A nanobody against an actinomycete ASCH domain-containing protein

Target sequence: MWPRIGALRTLALGTPGELRATLNTLVLAGVKTATAGRLAEYAEEGEELEQVGERLVLVDDNDALAGVVEITGVEVVRFGDVPWEFARAEGEGDRSIEEWRAGHSAYWARLGTPVDDDTPIVCLRLRLVSGGEGGVASGDLGT

Starting nanobody sequence: QVQLQESGGGLVQPGGSLRLSCAASGTIVILLRLGWYRQAPGKERELVASINIYEYAKYAESVEGRFTISRDNVKNTLYLQMNSLKPEDTAMYYCRDLDTGSWGQGTQVTVSS

This is the structural model for those sequences.
């Protein structure tokens, strides 16, 4: 099961270290408004899908609160069917859906959890509610 | 603003190797996609290799299997390991932040016998 802070599930993006720090920075800047995960991870962790309106605690490598996000969309799609609009919302610099798929396929393969076009992917949409202790700059919410 | 500085160029014999480095610096640096370009005399700059935040790399056909792009996110440094160098690889090599369009100053690679 994923850790909780209070009543809220935590959201740990990417792998620990510089990737997580970069992904967290993108969320805190309002650039990253989507994240993708393997549906199989939910079963492995004994977790249900997130729900629209659910808040999650974005965490750093010390499991400390980096921010709070709210889920604004939840969809499970085949990896090969993930749309460009979702990949663009991830804000990770991909220039096409083909680049997004190639990069994510390589990423999951390196983790020992390879995916193919039929693999179910949880596509979350989210928005920053607050950044750590100070709250969210108005521009970061996609005004 | 990101500032990019290449190093590691030089003169090498055919079949030799070089490792180029590109150090990134700036006030706030978010590095998403990075690339190496090269420009031979009288030719256009061409993309040699690119890499994303997940370390997924793409290569020009002319260098695939011989060159390896990598990044060190702790040091904010981009690398190009160039093996089995050919005279056709002679060029000025530039690193680039592919999202901002920022260029480095370049480092010369000369492959000659």
């Amino acid at each position: 099961m994923w850790p909780r802070i209070g009543a809220l599930r935590t959201l740990a993006l990417g792998t620990p270290g510089e990737l997580r720090a970069t992904l967290n920075t993108l969320v805190l800047a309002g650039v990253k408004t989507a994240t993708a995960g393997r549906l199989a991870e939910y079963a492995e962790e004994g977790e249900e899908l997130e729900q629209v309106g659910e808040r999650l605690v974005l965490v750093d490598d010390n499991d400390a609160l980096a921010g709070v996000v709210e889920i604004t969309g939840v969809e499970v799609v085949r990896f090969g069917d993930v749309p460009w609009e979702f990949a663009r919302a991830e804000g990770e610099g991909d220039r096409s859906i083909e680049e997004w798929r190639a990069g994510h396929s390589a990423y999951w393969a390196r983790l020992g959890t390879p995916v193919d076009d039929d693999t179910p992917i949880v596509c979350l949409r989210l928005r920053l509610v607050s950044g750590g202790e100070g709250g969210v700059a108005s521009g970061d919410l996609g005004t | 603003q990101v500032q990019l500085q290449e190093s590691g160029g030089g003169l090498v014999q055919p079949g030799g190797s070089l490792r180029l480095s590109c150090a990134a610096s700036g006030t706030i640096v978010i590095l998403l996609r990075l690339g190496w370009y090269r420009q031979a005399p009288g030719k256009e700059r061409e993309l040699v290799a690119s890499i994303n935040i997940y370390e997924y790399a793409k290569y020009a056909e002319s260098v695939e299997g011989r060159f390896t792009i990598s990044r060190d996110n702790v040091k904010n440094t981009l690398y190009l390991q160039m093996n089995s160098l050919k005279p056709e690889d002679t060029a000025m090599y530039y690193c680039r932040d592919l999202d901002t369009g920022s260029w480095g100053q370049g480092t010369q690679v000369t492959v000659s016998s």

The site on this ASCH domain-containing protein combines helical residues from Glu18 to Leu26 and from Glu99 to Arg110 with a loop running from Gly91 to Arg95. Every structure and binding effect described here is a prediction, with no measurement behind it. Numbering is sequential along each chain, without an antibody scheme. All substitutions are in the nanobody, and each trial is built on and compared with the reference, the best design so far.

Trial 1. Together, p.Leu32Trp and p.Tyr56Lys are predicted to be strongly deleterious. In the reference, Leu32 in CDR1 rests against target Leu26 and Gly93, while Tyr56 in CDR2 lies on target Ala102, Gly103 and Ala106. The variant has no reliable pose, and either the added bulk or the lost ring could be responsible.

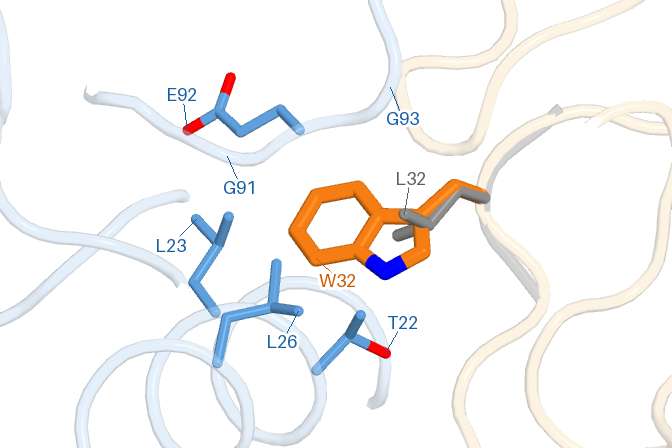
The p.Leu32Trp variant is overlaid on the reference pose near target Leu26 and Gly93, with the old side chain gray, the new one orange and target residues blue. Here and below, any dashes link polar atoms that lie close in one sampled model; the text follows the consensus of the predictions, so the two can differ.

Trial 2. For p.Ile30Val, the predicted effect is neutral. This CDR1 side chain keeps its contact with target Thr25 and adds Leu26, so the extra carbon of isoleucine seems dispensable. The reference stays unchanged.

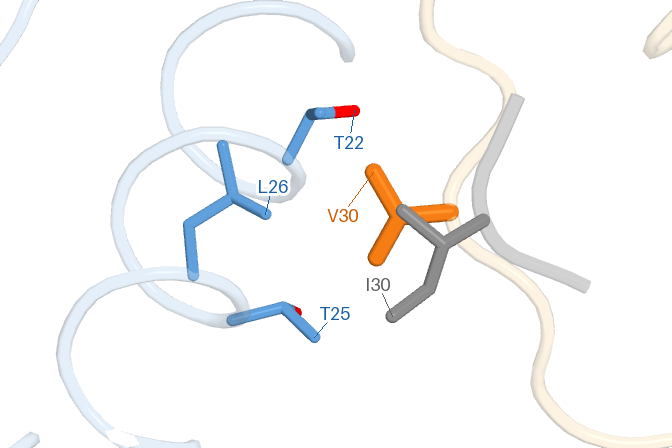
The p.Ile30Val site is shown with target Thr22, Thr25 and Leu26.

Trial 3. Combining p.Ile30Phe with p.Leu32Glu is predicted to destabilize the complex severely. No dependable pose emerges. A large ring replaces the side chain on target Thr25 and a charge replaces the one on Leu26, but their effects cannot be separated here.

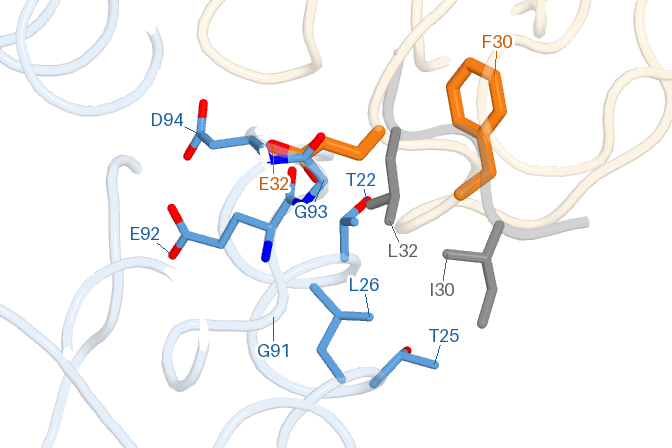
The p.Ile30Phe and p.Leu32Glu variant is overlaid on the reference pose near target Thr25, Leu26 and Gly93.

Trial 4. The CDR2 pair p.Tyr54Ser and p.Glu55Ile is predicted to be very harmful. Tyr54 nestles among target Leu19, Glu92, His104 and Tyr107, hydrogen bonds to Glu92 and makes a backbone hydrogen bond with Arg110, whereas Glu55 only grazes Arg110. The variant cannot be placed confidently, and losing the tyrosine is the likelier cause.

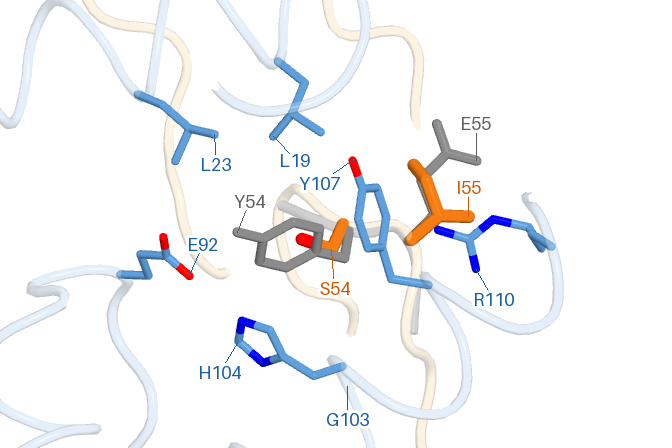
The p.Tyr54Ser and p.Glu55Ile variant is overlaid on the reference pose near target Leu19, Glu92, Tyr107 and Arg110.

Trial 5. On its own, p.Tyr54Asp has a large negative predicted effect. Again no reliable pose results. Aspartate is probably too short to replace the ring's packing, and it would bring negative charge toward target Glu92.

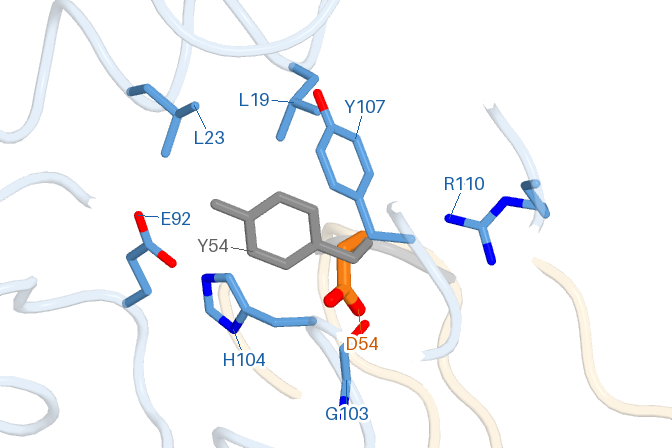
The p.Tyr54Asp variant is overlaid on the reference pose near target Leu19, Glu92, His104 and Tyr107.

Trial 6. With p.Tyr56Glu and p.Lys58Ile, the predicted effect is strongly negative. The model finds no convincing arrangement. Lys58 in CDR2 only brushes target Glu99, so suspicion falls mainly on replacing the ring that covers Ala102, Gly103 and Ala106.

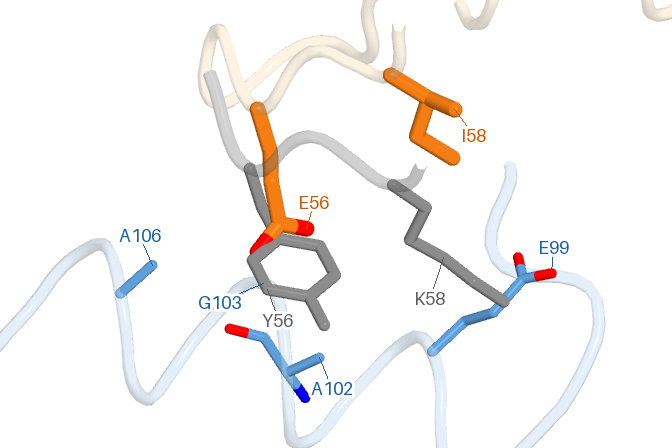
The p.Tyr56Glu and p.Lys58Ile sites are shown with target Glu99, Ala102, Gly103 and Ala106.

Trial 7. Pairing p.Ile30Val with p.Asp99Gln is predicted to be beneficial, and both enter the reference. Valine alone was neutral, which points to the CDR3 glutamine, yet the contacts do not explain the gain. Nanobody Asp99 gives up a salt bridge with target Arg95, and Gln99 scarcely reaches Gly93. Nanobody Leu98 also loses its backbone hydrogen bond with Arg95.

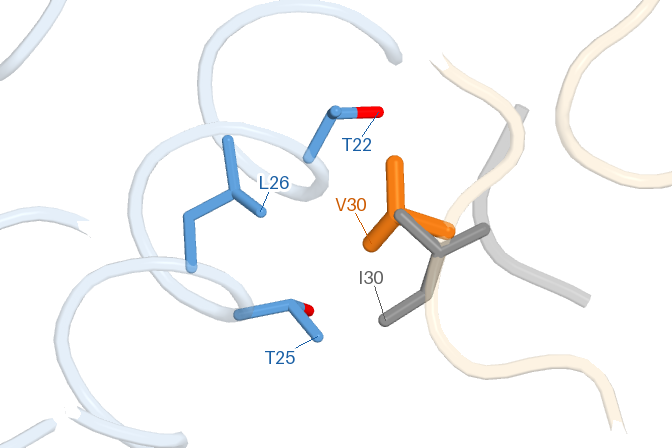
The p.Ile30Val site is shown beside target Thr22, Thr25 and Leu26.

Trial 8. The CDR1 substitutions p.Ile28Gly and p.Arg33Trp are predicted to stabilize the complex greatly, and both are carried forward. Arg33 formed a salt bridge with target Glu99 but sat close to the positive Arg95. Trp33 removes that like-charge pairing, lies against Gly93 and Glu99, and hydrogen bonds to Asp94, while nanobody Lys58 takes over the salt bridge. Position 28 has no steady contact either way, making tryptophan the likelier contributor, though glycine could alter the loop's shape.

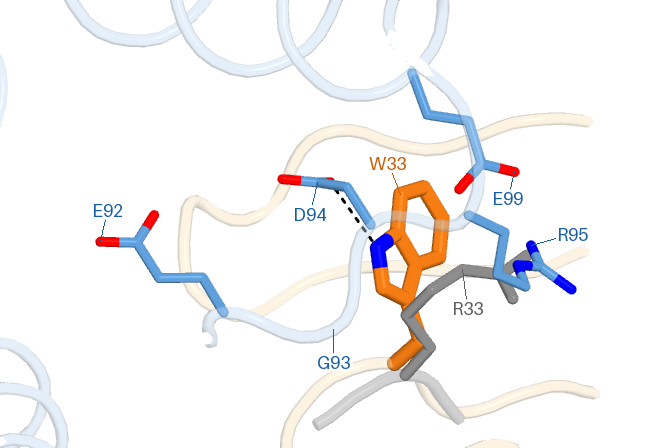
The p.Arg33Trp site is shown with target Gly93, Asp94, Arg95 and Glu99.

Trial 9. By itself, p.Tyr56Leu is predicted to be highly deleterious. Tyrosine covered target Ala102 and Gly103, and with leucine the pose becomes uncertain. Hydrophobicity alone seems insufficient, perhaps because a flat ring lies better over the exposed helix backbone at a glycine.

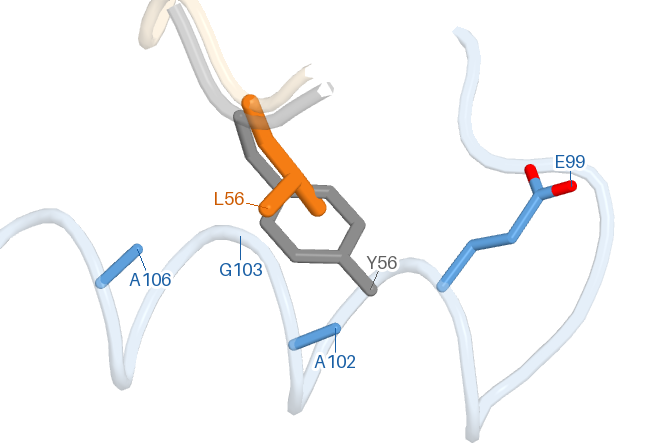
The p.Tyr56Leu site is shown with target Ala102, Gly103 and Ala106.

Trial 10. Introducing p.Trp33Lys and p.Ser50Tyr is predicted to do considerable harm. Lys33 forms a salt bridge with target Glu99, but the indole's packing and its hydrogen bond to Asp94 disappear, as does the bridge from nanobody Lys58. Position 50 in CDR2 merely trades a glancing contact with target Arg95 for one with Glu99. Losing tryptophan probably matters more.

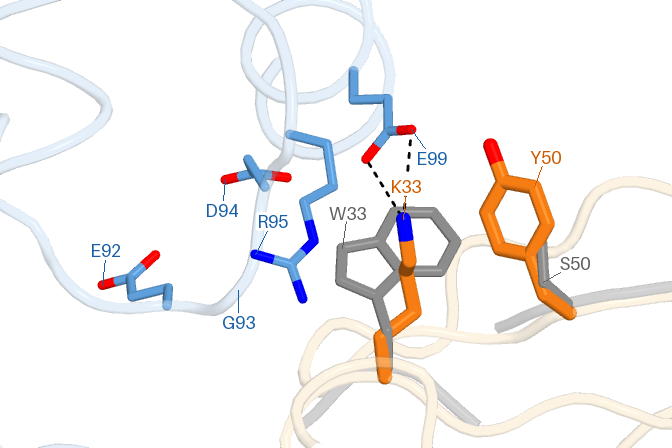
The p.Trp33Lys and p.Ser50Tyr sites are shown with target Gly93, Asp94, Arg95 and Glu99.

Trial 11. The single substitution p.Leu98Glu is predicted to be helpful and joins the reference. This CDR3 leucine hardly met target Arg95, whereas glutamate forms a salt bridge with it. Giving the arginine an oppositely charged partner plausibly accounts for the gain.

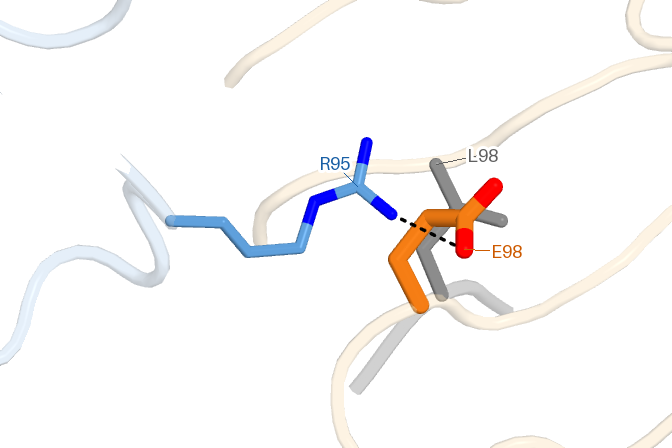
The p.Leu98Glu site is shown with target Arg95.

Trial 12. Tested alone, p.Leu32Glu is predicted to be markedly destabilizing. Glutamate still lies against target Glu92 and Gly93, and even hydrogen bonds to the Gly93 backbone, but it loses leucine's contact with Leu26. The new bond apparently cannot repay the lost nonpolar packing and the cost of placing a charge beside an acidic loop.

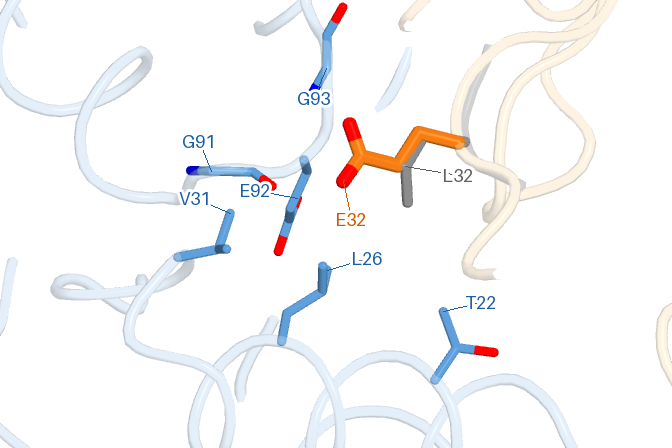
The p.Leu32Glu site is shown with target Leu26, Glu92 and Gly93.

Trial 13. The predicted effect of p.Leu32Ile with p.Tyr54Asp is severely negative. The reference's contacts at both positions give way to an unreliable pose. Aspartate at 54 was already very damaging alone, so this says little about isoleucine against target Leu26.

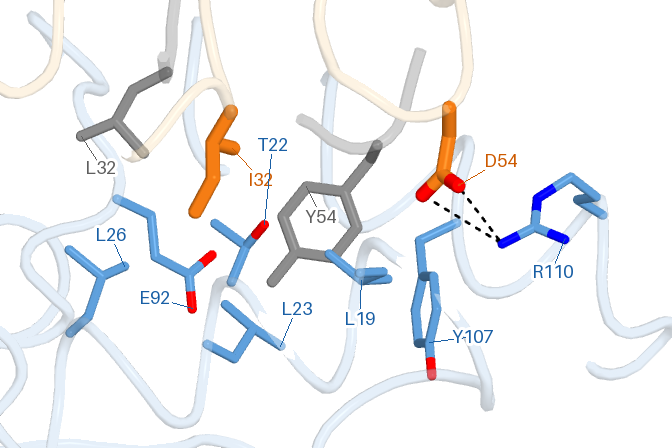
The p.Leu32Ile and p.Tyr54Asp sites are shown with target Leu19, Leu26, Glu92 and Tyr107.

Trial 14. Restoring two starting residues through p.Trp33Arg and p.Glu98Leu is predicted to be very deleterious. Arg33 again sits against the like-charged target Arg95, and Leu98 cannot replace the salt bridge to it. Nanobody Leu32 also loses touch with target Glu92 and Gly93, and Lys58 with Glu99. Gly28 is still present, so it seems unable to sustain the earlier gains by itself.

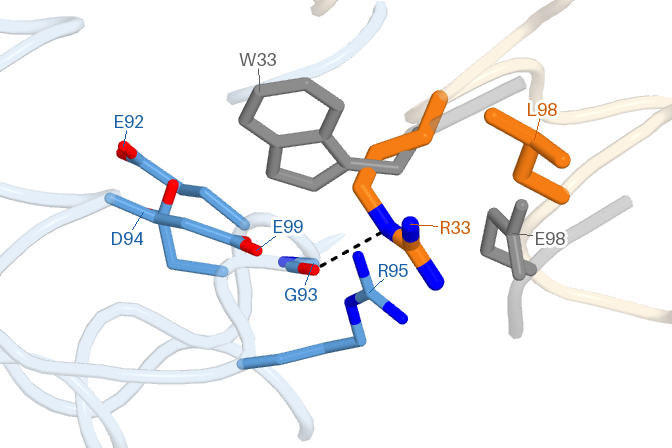
The p.Trp33Arg and p.Glu98Leu sites are shown with target Gly93, Asp94, Arg95 and Glu99.

Trial 15. Made singly, p.Tyr56Arg is predicted to destabilize the complex substantially. No trustworthy pose remains. Target Ala102, Gly103 and Ala106 offer no countercharge, and arginine, like leucine, appears unable to stand in for the aromatic ring.

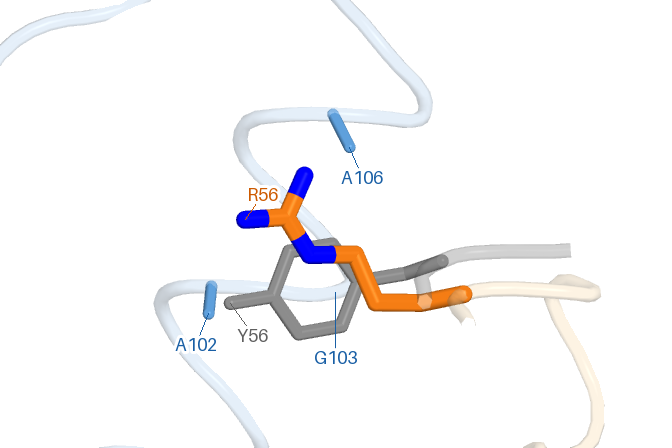
The p.Tyr56Arg site is shown with target Ala102, Gly103 and Ala106.

Trial 16. Finally, p.Ile53Val with p.Tyr54Glu has a strongly negative predicted effect. Glu54 retains contact with target Leu19 and Tyr107 and the backbone hydrogen bond with Arg110. However, it loses His104 and puts a like charge beside Glu92, tyrosine's hydrogen-bond partner. Val53 keeps target Leu19 and swaps Glu92 for Thr22. The glutamate is the likelier culprit, though it is not isolated.

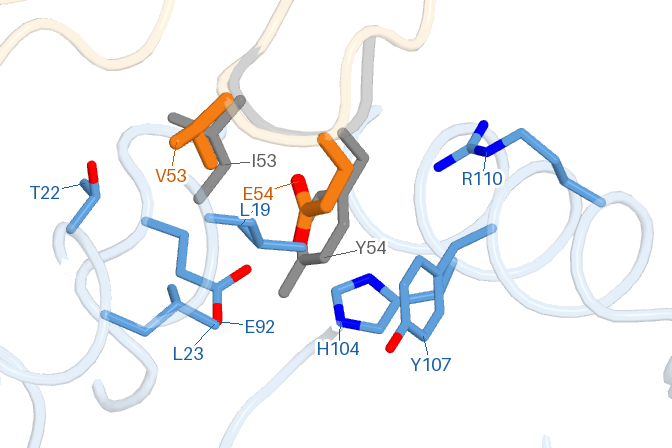
The p.Ile53Val and p.Tyr54Glu sites are shown with target Leu19, Glu92, His104 and Tyr107.

The best design is the reference from trial 11, carrying p.Ile28Gly, p.Ile30Val, p.Arg33Trp, p.Leu98Glu and p.Asp99Gln. Its interface is confidently modelled, and it is predicted to bind far better than the start.

Final nanobody sequence: QVQLQESGGGLVQPGGSLRLSCAASGTGVVLLWLGWYRQAPGKERELVASINIYEYAKYAESVEGRFTISRDNVKNTLYLQMNSLKPEDTAMYYCRDEQTGSWGQGTQVTVSS

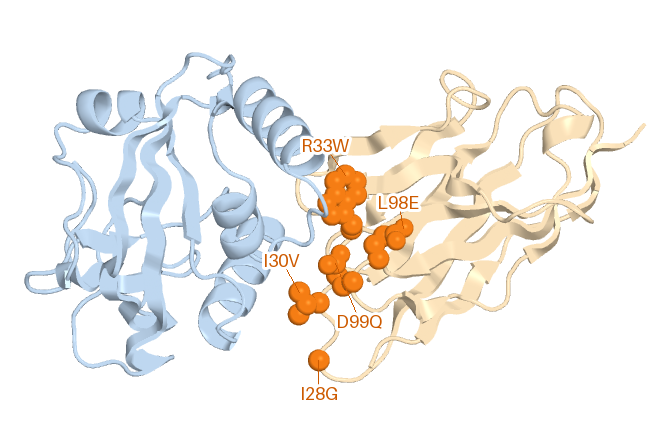
The final complex is shown with the target pale blue, the nanobody pale orange and side chains that differ from the start as orange spheres.

The predictions favor an interface carried by aromatic and nonpolar side chains. Nanobody Tyr54 supplies a ring among target Leu19, His104 and Tyr107 and a hydrogen bond to Glu92, while Tyr56 covers the alanine and glycine patch on the helix. Leu32 provides nonpolar contact with target Leu26, and Trp33 combines packing on the loop with a hydrogen bond to Asp94. Charge is favored where it has a partner, as with nanobody Glu98 against target Arg95 and Lys58 against target Glu99. Position 30 accepts isoleucine or valine, and glutamine appears preferable to aspartate at nanobody position 99. The predictions argue against acidic residues at 32 or 54, giving up the ring at 56 and, less directly, positive charge at 33.